The target is an ArnR1-like winged helix-turn-helix domain-containing protein from Methanosarcinales.

Target sequence: MEVNTSTGVILKLVEFLKEIHSKELLEITKKLKETFEIQLYAYKVDYTGKINSADYWNDISLLASSDLIKLTGDNPKLSITDRGLNTIQELELELPTQINEVLPQISQRG

Starting nanobody, numbered sequentially: QVQLVESGGGLVQAGGSLRLSCAASGSTLSDYMMGWYRQAPGKQRELVAAINPGGNAAYADSVKGRFTLSRDNAKNTVYLQMNSLKPEDTAVYYCNVFQYDSYWGQGTQVTVSS

All structures here are modelled, and every statement about binding is a prediction drawn from them, not a measurement.

## Round 1: G54N

With G54N, the binder is predicted to bind about as well as the starting design. In CDR2, the backbone of G54 hydrogen-bonds to N58 on a target helix. Asparagine keeps that bond and adds another, plus some packing, without evident benefit. The starting design remains the template, the best design so far.

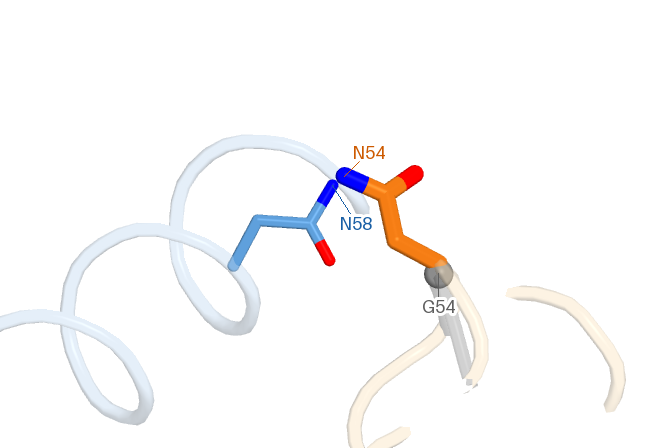
G54N beside target N58, with the old side chain gray, the new one orange and target residues blue. Dashes in these pictures mark polar contacts in a single prediction; the text follows the consensus of the predictions, so the two can differ.

## Round 2: D31L

D31L yields a binder predicted to grip far less firmly than the template. In CDR1, D31 forms a salt bridge with target K44, hydrogen-bonds through its backbone to target N52, and rests against target A54. Leucine cannot pair with lysine, and the variant finds no reliable pose.

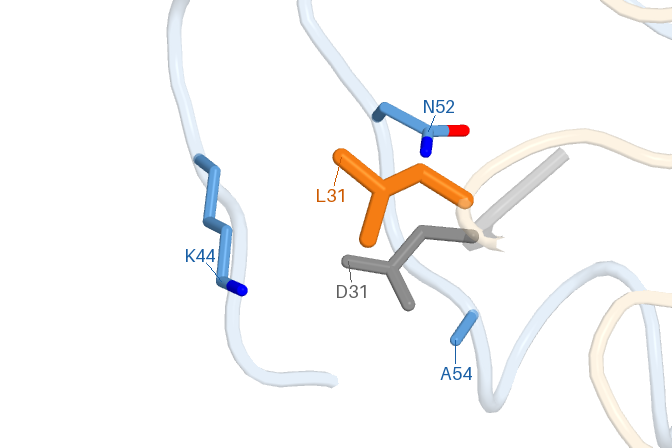
D31L laid onto the template's pose, near target K44, N52 and A54.

## Round 3: Y32L

Engineered into the template, Y32L greatly loosens predicted binding. Y32, also in CDR1, lies against N52 on a target strand. With leucine the docking becomes uncertain, suggesting that a branched aliphatic group is a poor substitute for the flat ring.

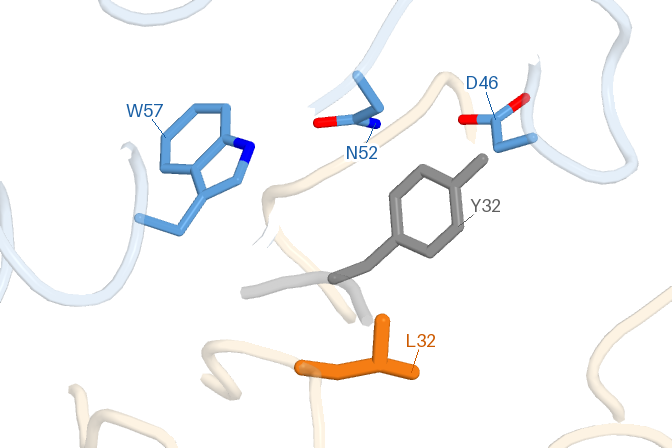
Y32L near target D46, N52 and W57.

## Round 4: D31R

With D31R, the binder is expected to bind far less avidly. Arginine puts a long, positive side chain where aspartate pairs with target K44. Repulsion is plausible, though there is no trustworthy pose to confirm it.

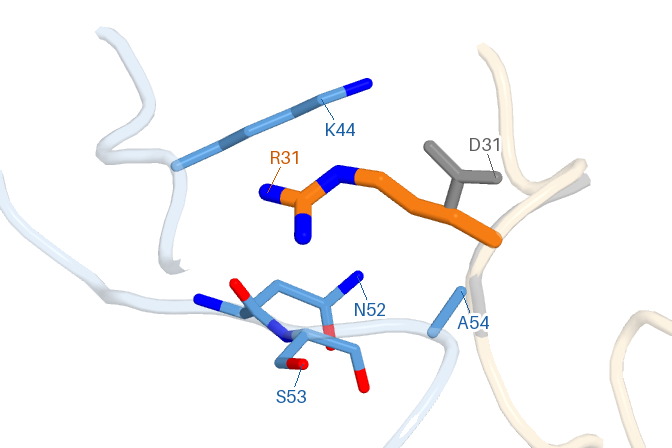
D31R laid onto the template's pose, near target K44, N52 and A54.

## Round 5: N52I

N52I gives a far weaker predicted grip than the template's. The binder's N52, in CDR2, packs against and hydrogen-bonds to target N58 and S61. Isoleucine leaves the placement unresolved, perhaps because its branched side chain fits badly so close to the helix.

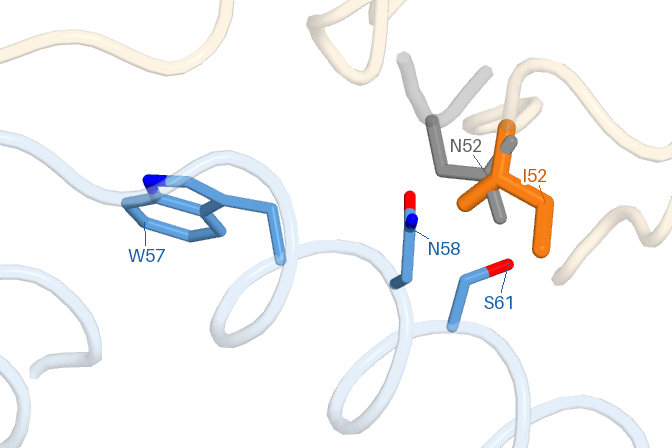
N52I near target W57, N58 and S61.

## Round 6: D31S

Built into the template, D31S sharply loosens modelled binding. Serine is polar but lacks the charge to pair with target K44, and no convincing pose emerges. Polarity alone seems unable to replace aspartate.

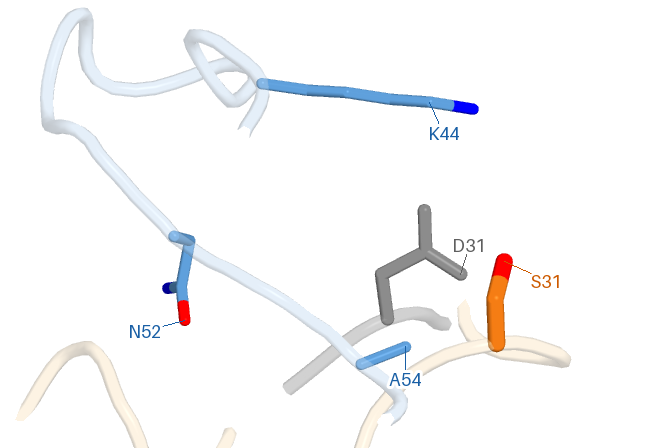
D31S near target K44, N52 and A54.

## Round 7: F98D

With F98D, the binder is predicted to bind much less avidly. In CDR3, F98 nestles against target W57 and P76. Aspartate offers these nonpolar rings a charge that would be costly to bury, which probably explains why the variant has no dependable pose.

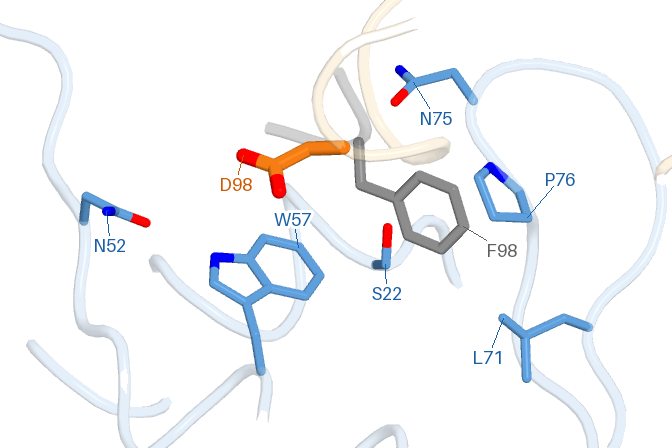
F98D laid onto the template's pose, near target W57, L71 and P76.

## Round 8: F98Y

F98Y yields a binder predicted to hold less firmly than the template. Tyrosine still packs against target W57 and P76, but the binder's Y100 loses its hydrogen bond to target D46. Making room for the hydroxyl may shift CDR3.

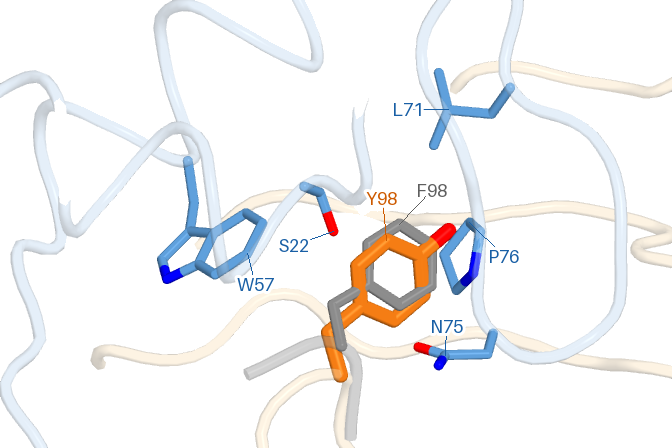
F98Y near target W57, L71 and P76.

## Round 9: N52V

Introduced into the template, N52V greatly weakens predicted binding. Valine cannot make asparagine's hydrogen bonds to target N58 and S61 and, like isoleucine, branches next to the backbone. Either could matter, and the uncertain pose cannot separate them.

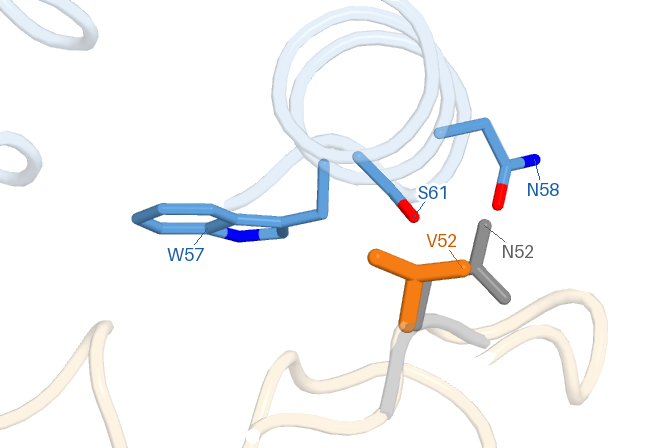
N52V laid onto the template's pose, near target W57, N58 and S61.

## Round 10: S102E

With S102E, the binder is predicted to bind more avidly. S102, in CDR3, has no lasting contact with the target, whereas the longer, negative glutamate forms a salt bridge with target K50. The binder's D101 also gains a hydrogen bond to target N75. The new charge pair probably drives the gain, and this design becomes the template.

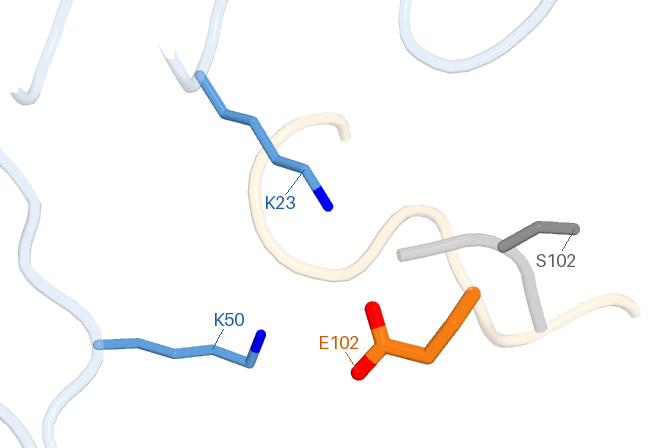
S102E near target K23 and K50.

## Round 11: G54N

G54N, now alongside E102, yields a binder expected to grip about as firmly as the template. Asparagine again adds a hydrogen bond and packing at target N58, which the binder's P53 now touches too. Extra contacts here seem to buy little, and G54 stays.

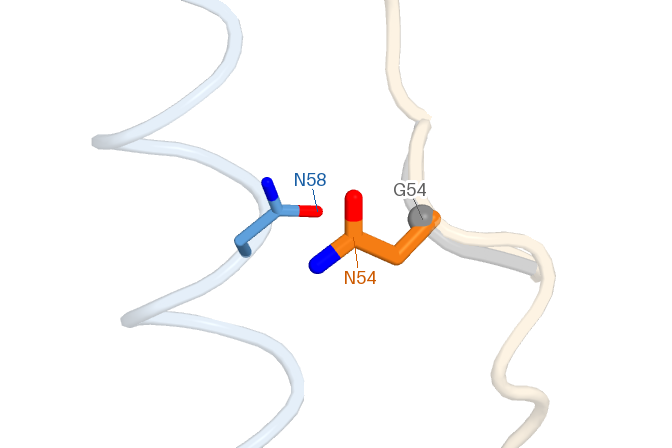
G54N beside target N58.

## Round 12: F98W

Engineered into the template, F98W loosens predicted binding. Tryptophan keeps target W57 and P76 and reaches L71, while the binder's Y37 gains a hydrogen bond to the backbone of target D74. However, the binder's L47 loses contact with L71, and the salt bridge from E102 to target K50 breaks. The larger ring apparently gains ground at its neighbours' expense.

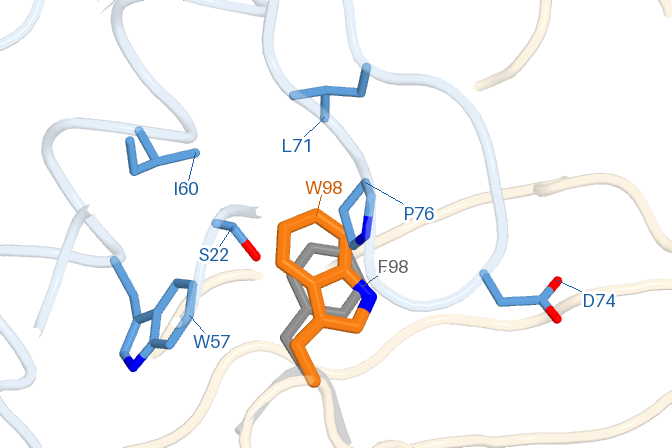
F98W near target W57, L71, D74 and P76.

## Round 13: D31S

With D31S on the E102 template, the binder is predicted to bind less avidly. This time it holds a pose: serine keeps the backbone hydrogen bond with target N52 and adds another to that residue. The salt bridge to target K44 and the packing on A54 are gone, and the new bond does not appear to compensate.

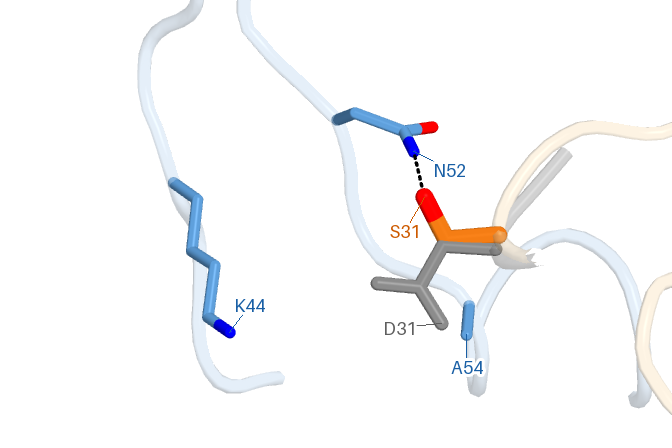
D31S near target K44, N52 and A54.

## Round 14: Y32V

Y32V yields a far weaker predicted hold than the template's. Valine is much shorter than the tyrosine that lies against target N52, and the docking is unreliable. As with leucine, losing the ring or its hydroxyl seems costly.

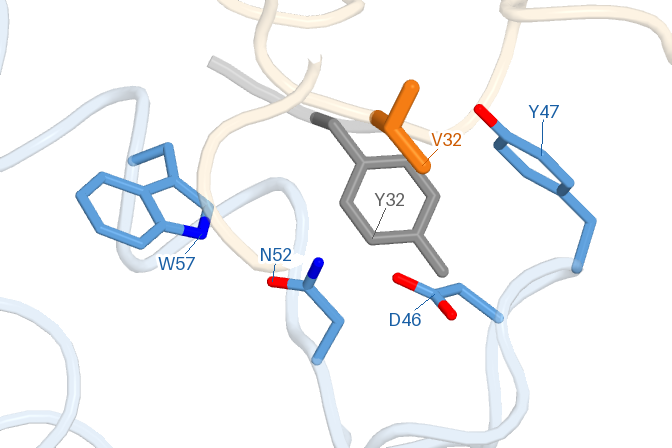
Y32V near target D46, N52 and W57.

## Round 15: N52A

Built into the template, N52A greatly tightens predicted binding. Alanine still packs on target N58 but gives up asparagine's hydrogen bond there and its contact with S61. The binder's N56 now packs against target S61 and hydrogen-bonds to its side chain and backbone, while D101 loses its bond to target N75.

A small residue may let CDR2 settle against the helix, which would also explain the losses with isoleucine and valine. The template now carries N52A+S102E.

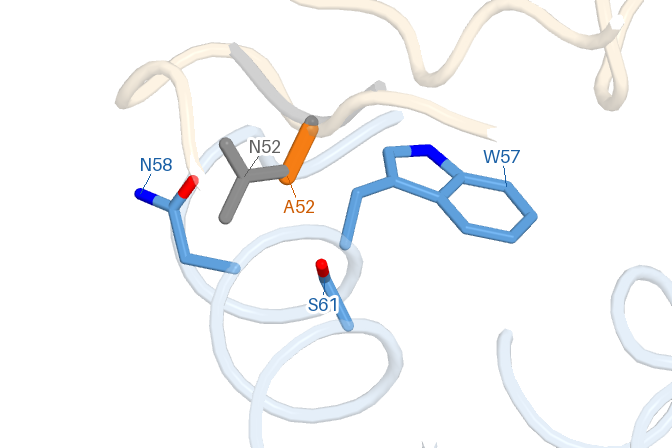
N52A near target W57, N58 and S61.

## Round 16: A52G

With A52G, the binder is expected to bind much as before. Alanine packs on target N58, while glycine only grazes W57, N58 and S61. The binder's N56 loses its hydrogen bonds to S61 but meets target L62, and P53 meets N58. Small size at position 52 thus seems to matter more than those particular bonds. A52 stays.

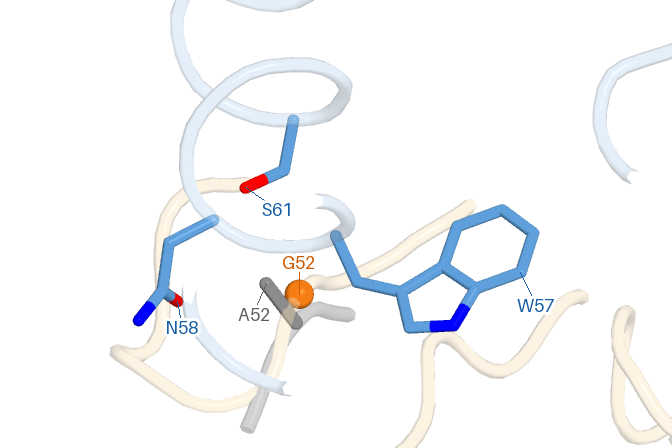
A52G near target W57, N58 and S61.

## Round 17: N56Y

N56Y yields a binder predicted to grip less firmly than the template. In CDR2, N56 packs on target S61 and hydrogen-bonds to S61 and S65, whereas tyrosine keeps only a backbone bond with S61. The binder's A58 also loses contact with target S65, and Q99 with target K23. The bulky ring may unsettle the wider fit, and N56 stays.

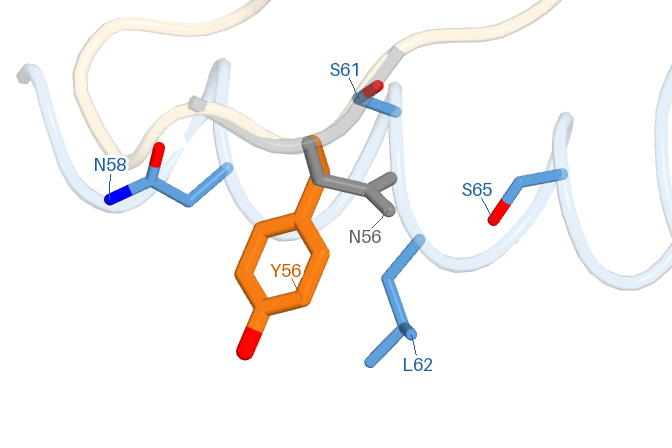
N56Y near target N58, S61, L62 and S65.

## What the target wants

The best design carries N52A+S102E. It has a confidently modelled interface and is predicted to bind far more tightly than the starting nanobody.

Final sequence: QVQLVESGGGLVQAGGSLRLSCAASGSTLSDYMMGWYRQAPGKQRELVAAIAPGGNAAYADSVKGRFTLSRDNAKNTVYLQMNSLKPEDTAVYYCNVFQYDEYWGQGTQVTVSS

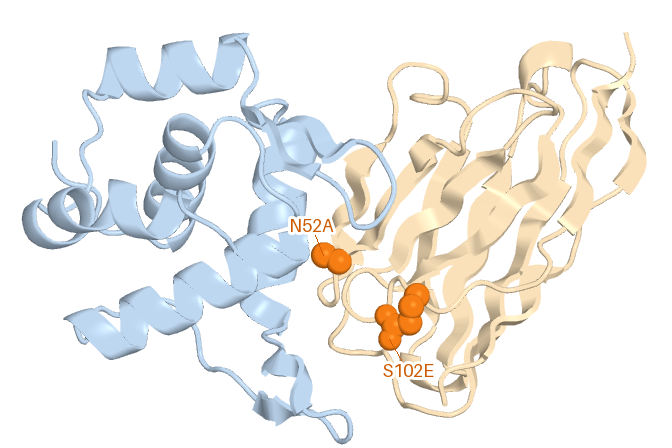
The final complex, with the target pale blue, the binder pale orange and the changed side chains as orange spheres.

The predictions favor a binder that covers target W57 with nonpolar side chains, here M33, P53 and F98. Phenylalanine suits position 98 better than a larger ring and far better than aspartate. Along the same helix, they favor alanine or glycine at binder position 52 and a compact, polar N56 facing target S61 and S65. Asparagine at position 54 adds no clear benefit.

Acidic side chains suit the target's lysines, with D101 meeting K23 and E102 meeting K50. CDR1 fares best with Y32, which now also hydrogen-bonds to target D46, and with D31, although its salt bridge to target K44 is absent from the final model. Q99 and Y100 contact the target around K50, and framework Y37, R45, L47 and W104 cover target L71 to D74, but none of these is varied here.

The changes the predictions disfavor are branched side chains at binder position 52, aliphatic ones at 32, loss of the acid at 31, and added bulk at 56 or 98.